Engineer: The target is an AraC-family transcriptional regulator from Sphingobium, possibly a single domain: MLHLFRRIERQGNNDAPAGLDHQTMLRITEHIEANLGEAIHFDELALDAEMSRCRFFSAFRQSMGVTPHRYVTQRRVQLAACLIRSTDQELSQIALESGFSSQSHLTSTFRRMLGMTPYQYRMRRH

The starting minibinder is: SKEERIYDVLDEVEDELYEAAYGYPKDKEEIREAVKKFMEKVLSSLSPEKLEELGITLEEVEEIFKELVKENMKVDLN

The two are predicted to dock like this:
Amino acid sequence: MLHLFRRIERQGNNDAPAGLDHQTMLRITEHIEANLGEAIHFDELALDAEMSRCRFFSAFRQSMGVTPHRYVTQRRVQLAACLIRSTDQELSQIALESGFSSQSHLTSTFRRMLGMTPYQYRMRRH
Amino acid sequence: SKEERIYDVLDEVEDELYEAAYGYPKDKEEIREAVKKFMEKVLSSLSPEKLEELGITLEEVEEIFKELVKENMKVDLN
């Protein structure tokens, strides 16, 4: 009985833990998505979330399960994979367009996350 | 390549770097100092034997570390 009243009283939009609320999470992920090929700074994400850096780091990790940097890196690897599948661009060009500092940076990160290099991925996906 | 091996090293410590910089409230100068101390810790953890094994130098690791934190955190260690 008591848990039912507690559930009803919390029915509002207060489902979020000490993390990001849903609208803020959408705004932050949209910011990241729109800027994958460019510098994305932790400060800019925190400003969009209307939080200090410390609060943003903690809230983001709580909501997403990874640090903001790791999330951005995951999205960049996915963009790189998409470009590999859909274009004949050189891997060095794809690295830069996906926001990596170099082809070596892309290769290391891509291999760690997907279990194969960008070159191997291209050879198997086409 | 040697750059790929450097990025592998730095990726393994990425979560600890962000915890050192942002794990509790700090102003910008304190963040810079925490990141600098973290870099020194990483460099000191790389024994001469490990550097030889990976075919890399401390200078190369330091250069890439500084570039990454400047790009990703707006922290200038130069």

Where do they meet?

Analyst: The binder's first helix runs from the target's Ser104 and His105, past Arg111, Arg112 and Arg70, to Phe42 and Phe57. Its second helix lies by the target's Arg53, and its far end reaches the target's His41. All structures and binding effects here are computed, and none is measured.

Engineer: What happens with Glu4Lys, Glu19Gln and Lys28Arg?

Analyst: This mutant is predicted to weaken binding greatly, and no reliable complex emerges. In the starting design, Glu4 on the first helix pairs with target Arg111. Lysine might be repelled there, though the three replacements cannot be separated.

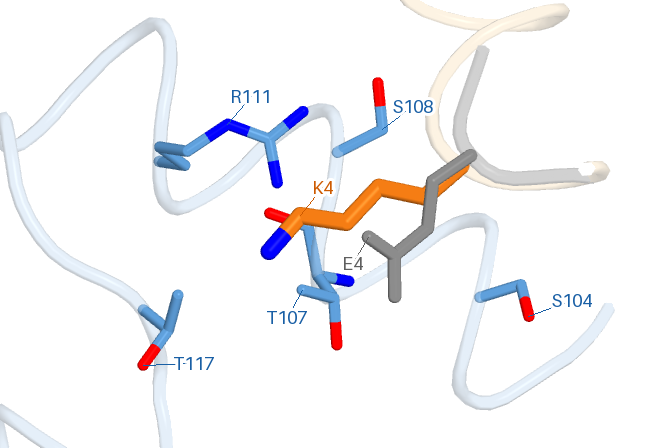
Glu4Lys near target Ser104, Thr107 and Arg111, with the old side chain gray, the new one orange and target residues blue. These views use one predicted model apiece and draw its polar contacts as dashes; the text counts only contacts that most of the models share.

Engineer: And Asp11Asn with Asp15Asn?

Analyst: The predicted effect is negative. These first-helix aspartates form salt bridges, both with target Arg70 and Asp11 also with Arg112. Asn11 finds hydrogen bonds to target Ser108 and Thr109, while Asn15 only grazes Arg70. Neutral amides probably compensate poorly for the lost charge pairing.

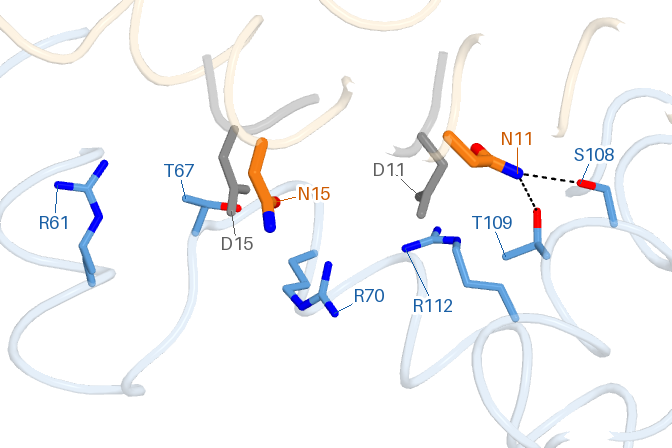
Asp11Asn and Asp15Asn near target Arg70, Ser108, Thr109 and Arg112.

Engineer: How about Asp11Glu, Tyr22Asp and Asn72Tyr?

Analyst: It comes out behind in the prediction, and the binder shifts. Glu11 keeps target Arg112 but loses Arg70. Tyr22, late in the first helix, covers target Phe42, Arg53 and Phe57, whereas the small aspartate reaches only Phe57. Tyr72 adds a hydrogen bond to target His69, apparently too little to compensate.

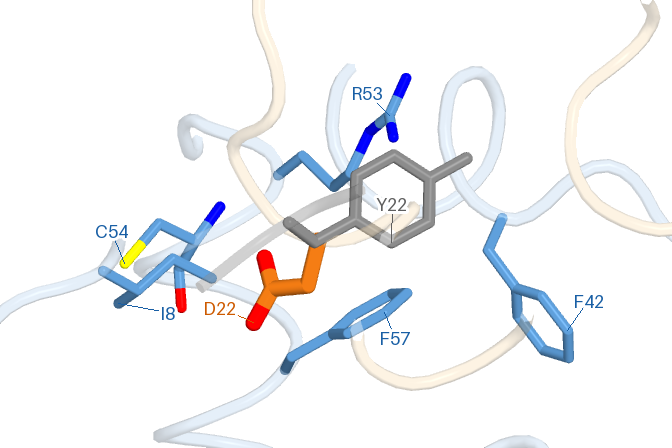
Tyr22Asp near target Phe42, Arg53 and Phe57.

Engineer: What about Glu71Arg and Lys74Gln?

Analyst: The pair is predicted to strengthen binding and becomes the working design. Position 71, on the fourth helix, trades a backbone hydrogen bond with target His41 for a bond to the backbone of Gly99, despite nearby Arg76. Gln74 keeps lysine's packing on target His41 and adds a hydrogen bond. Either could explain the gain.

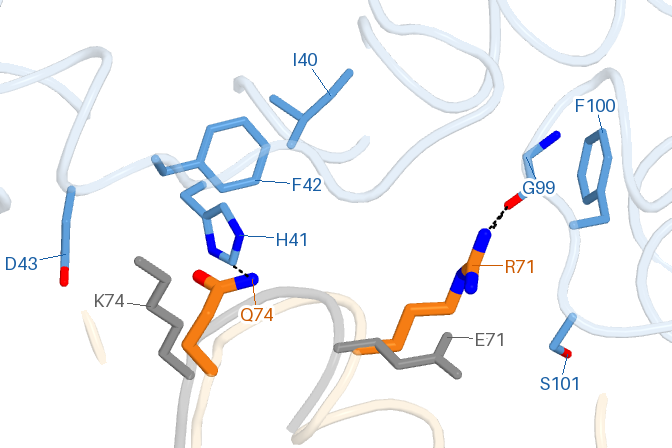
Glu71Arg and Lys74Gln near target His41 and Gly99.

Engineer: What do Tyr22Asp and Met73Phe do?

Analyst: They are disfavored by the calculation. Asp22 makes a backbone hydrogen bond with target Arg53 but gives up the ring's packing on Arg53 and Phe57. Position 73 has no lasting target contact either way, so the missing ring is the likelier cause.

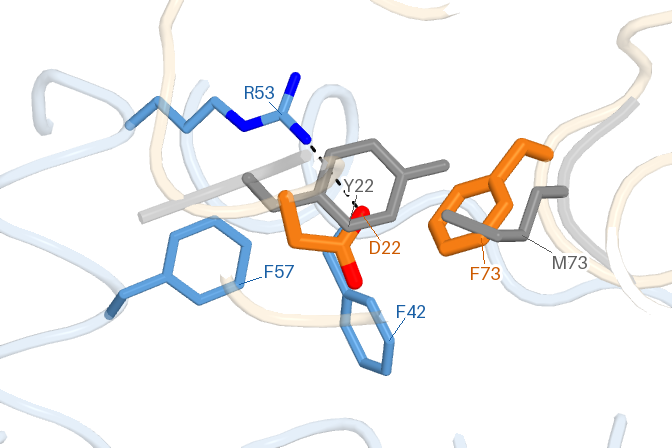
Tyr22Asp and Met73Phe, with target Phe42, Arg53 and Phe57.

Engineer: And Asp11Asn, Tyr18Arg and Lys26Glu?

Analyst: The predicted effect is strongly negative, leaving no trustworthy placement. Tyr18, on the first helix, rests against target Phe57 and His69. Arginine may fit that aromatic patch badly, and Asn11 also removes an acid facing the target's arginines.

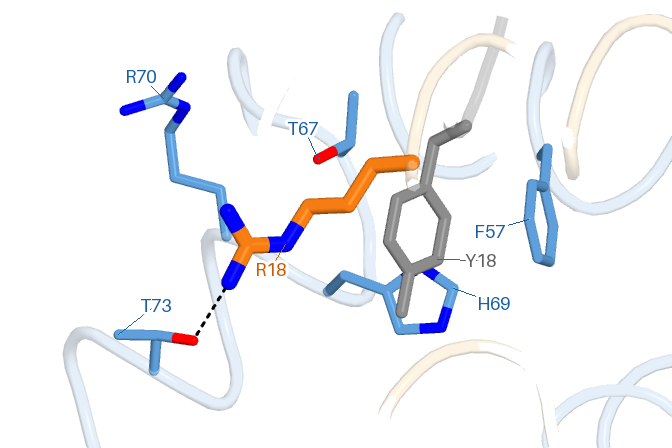
Tyr18Arg near target Phe57, His69 and Arg70.

Engineer: How do Tyr7Gln and Arg71Lys fare?

Analyst: They come out far behind in the prediction, with the binding mode uncertain. Tyr7 hydrogen-bonds to target Ser101 and lies against Ser104 and His105. Glutamine lacks that broad ring, and lysine may not reproduce Arg71's bond to target Gly99.

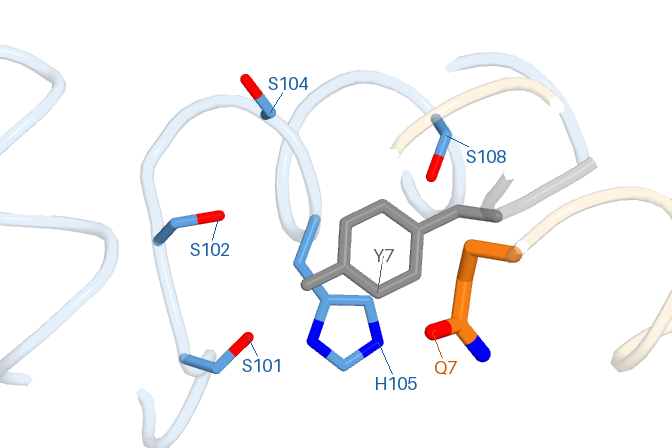
Tyr7Gln near target Ser101, Ser104 and His105.

Engineer: What about Asp11Tyr, Lys28Arg and Ile31Gln?

Analyst: This mutant is favored by the calculation and becomes the working design. Tyr11 gives up aspartate's salt bridges but hydrogen-bonds to target Arg70 and packs on Arg112, which now pairs with binder Glu12. On the second helix, Arg28 gains a salt bridge to target Asp43 and rests against Arg53 despite their like charges, while Gln31 loosens contact with Arg53. Position 11 evidently need not be acidic, though no replacement earns the credit alone.

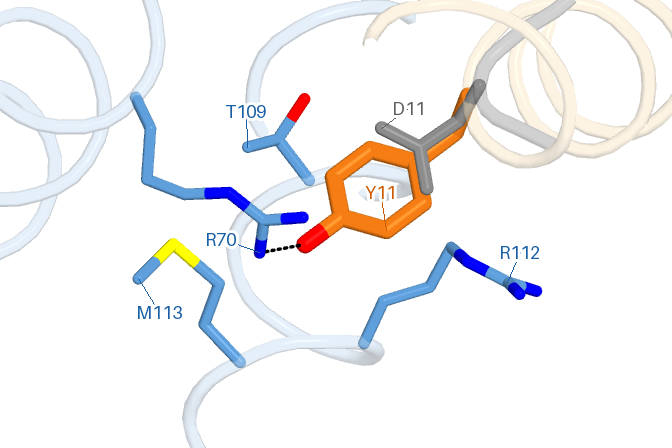
Asp11Tyr near target Arg70, Arg112 and Met113.

Engineer: And Lys26Tyr with Asp27Tyr?

Analyst: These loop replacements are predicted to weaken binding. Position 26 retains its backbone hydrogen bond with target Arg53, and position 27 still just brushes it. The rings add no contacts, and binder Arg28 loses its packing on Arg53, which may be the cost.

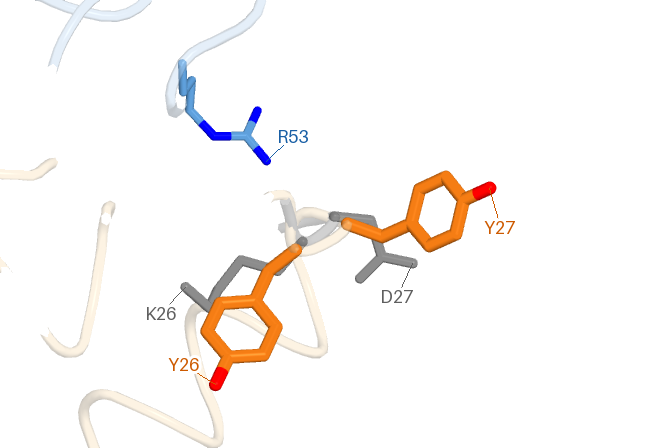
Lys26Tyr and Asp27Tyr near target Arg53.

Engineer: What follows from Asp15Asn, Tyr22Phe and Arg28Ala?

Analyst: The predicted effect is large and negative. Asn15 forfeits the salt bridge to target Arg70, Phe22 keeps Phe57 but leaves Arg53, and Ala28 cannot reach Asp43. Several contacts vanish together, so their shares are unclear.

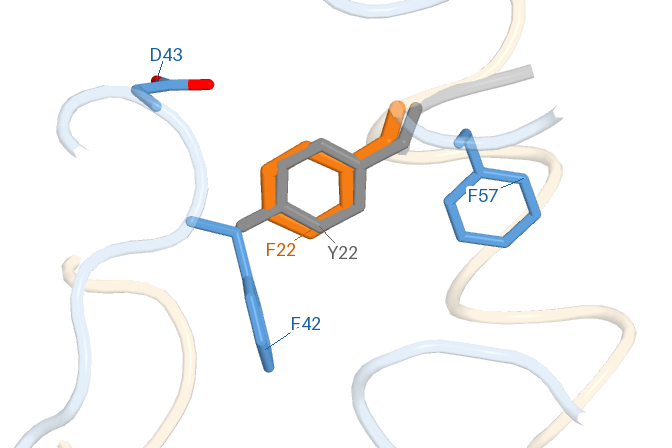
Tyr22Phe near target Phe42, Asp43 and Phe57.

Engineer: How about Asp8Arg, Arg28Asp and Gln74Gly?

Analyst: They are heavily disfavored by the calculation, and the binder moves. Asp8, on the first helix, bonds to target Ser108 and Arg111; arginine loses both interactions, plausibly through repulsion. Asp28 pairs with target Arg53 instead of Asp43, and Gly74 loses target His41.

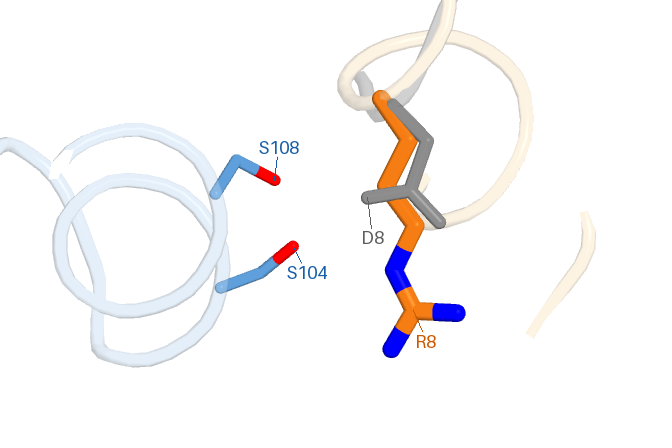
Asp8Arg near target Ser104 and Ser108.

Engineer: And Tyr7Phe, Asp8Ile and Glu14Gln?

Analyst: The mutant comes out far behind in the prediction, without a dependable complex. Phe7 lacks the hydroxyl for target Ser101, and Ile8 lacks the carboxylate for Ser108 and Arg111, so lost polar anchoring is plausible. The effect of changing Glu14, beside target His69, is unknown.

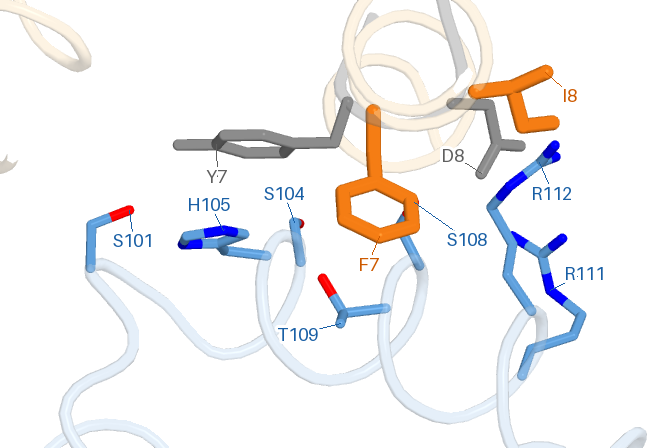
Tyr7Phe and Asp8Ile near target Ser101, Ser108 and Arg111.

Engineer: What about Tyr18Phe, Glu19Asp and Gln74Asn?

Analyst: They are predicted to weaken binding. Phe18 keeps target Phe57 and His69 and adds Phe42, while Asp19 preserves a salt bridge to target Arg61. The shorter Asn74 largely loses target His41, which may matter, as may lost packing by binder Tyr7, Pro25 and Arg28.

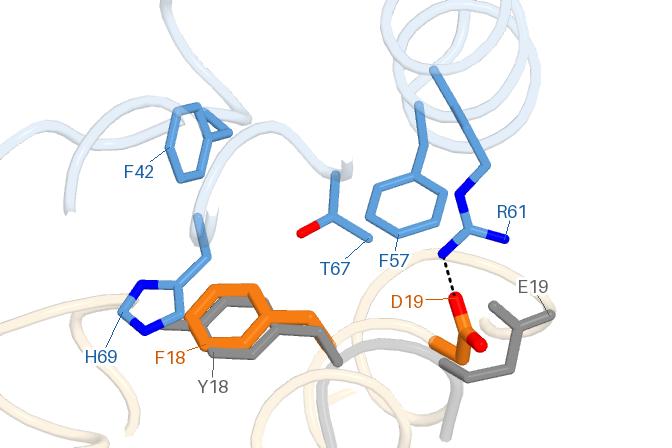
Tyr18Phe and Glu19Asp near target Phe42, Phe57, Arg61 and His69.

Engineer: How do Asp8Gln, Arg28Leu and Gln31His compare?

Analyst: The calculation disfavors them. Gln8 still hydrogen-bonds to target Ser108 but loses the Arg111 salt bridge, and Leu28 loses the one to Asp43. His31 gains packing and a hydrogen bond with target Arg53, seemingly not enough.

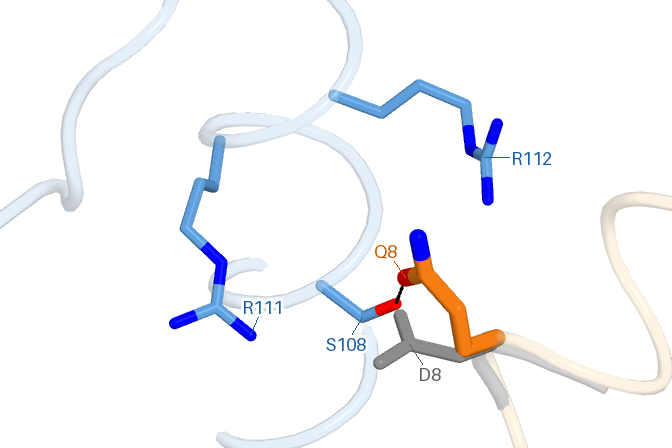
Asp8Gln near target Ser108, Arg111 and Arg112.

Engineer: And Glu4Val, Asp15Glu and Arg28Leu?

Analyst: Predicted binding is essentially unchanged, so the working design stays. Val4 keeps packing on target Ser104 and Thr107 and adds Ser108, while Glu15 preserves the Arg70 salt bridge. Leu28 again loses target Asp43. That this is tolerated hints that position 8 mattered more in the previous mutant, unless the other replacements compensate here.

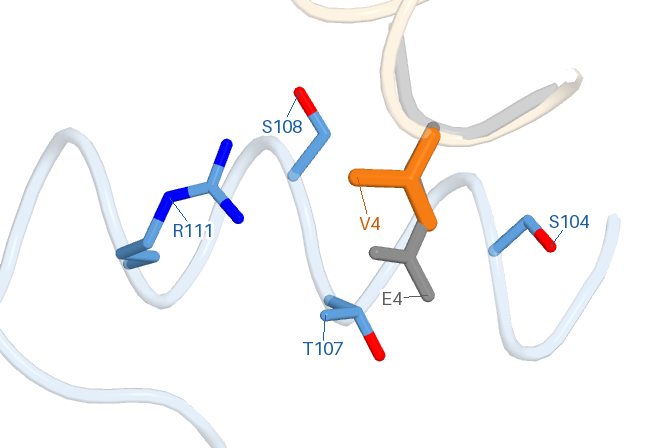
Glu4Val near target Ser104, Thr107 and Ser108.

Engineer: What about Lys26Gln, Leu68Phe and Val75Ile?

Analyst: The predicted effect is positive, and all three enter the working design. Phe68, on the fourth helix, packs against target His105, which leucine only skims. Gln26 keeps the backbone bond to target Arg53 while shedding a nearby like charge, and position 75 still makes no stable target contact. The added packing may outweigh losing the Glu19 salt bridge and Gln74 hydrogen bond.

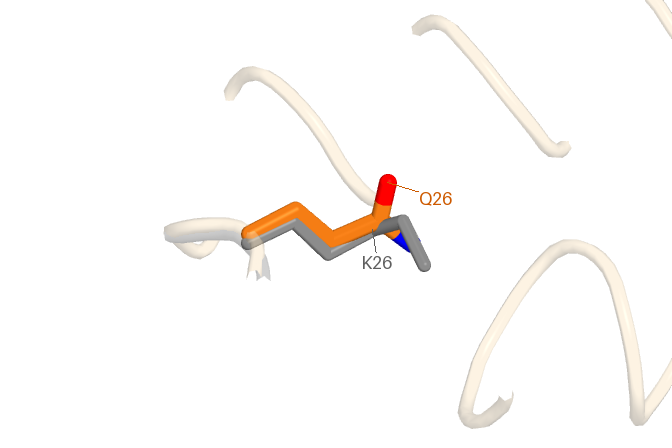
Lys26Gln on the binder, with no target residue close enough to be drawn.

Engineer: Which design is best overall?

Analyst: That one, which comes out far ahead of the start in the prediction: SKEERIYDVLYEVEDELYEAAYGYPQDREEQREAVKKFMEKVLSSLSPEKLEELGITLEEVEEIFKEFVKRNMQIDLN

It carries Asp11Tyr, Lys26Gln, Lys28Arg, Ile31Gln, Leu68Phe, Glu71Arg, Lys74Gln and Val75Ile.

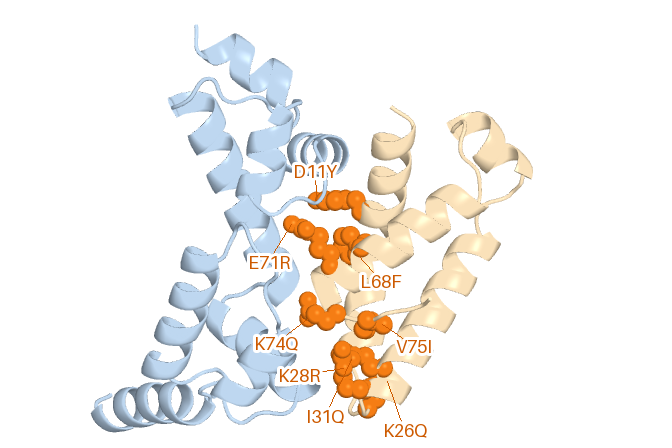
The final complex, with the target pale blue, the binder pale orange and side chains that differ from the start as orange spheres.

Engineer: So what does this target want?

Analyst: With the caveat that replacements always come in groups, the predictions favor a first helix combining rings and acids. Binder Tyr7 meets target Ser101 and His105, Tyr11 lies on Arg112, and Tyr18 and Tyr22 cover Phe42 and Phe57. Acids at binder positions 8, 12 and 15 pair with target Arg111, Arg112 and Arg70, respectively.

Around that helix, they favor binder Arg28 by target Asp43, Phe68 against His105, Arg71 reaching Gly99 and Gln74 at His41. They argue against positive charges at binder positions 4 and 8, neutralizing 8 or 15, giving up the rings at 7, 18 or 22, shortening 74, and placing tyrosines at 26 and 27 together.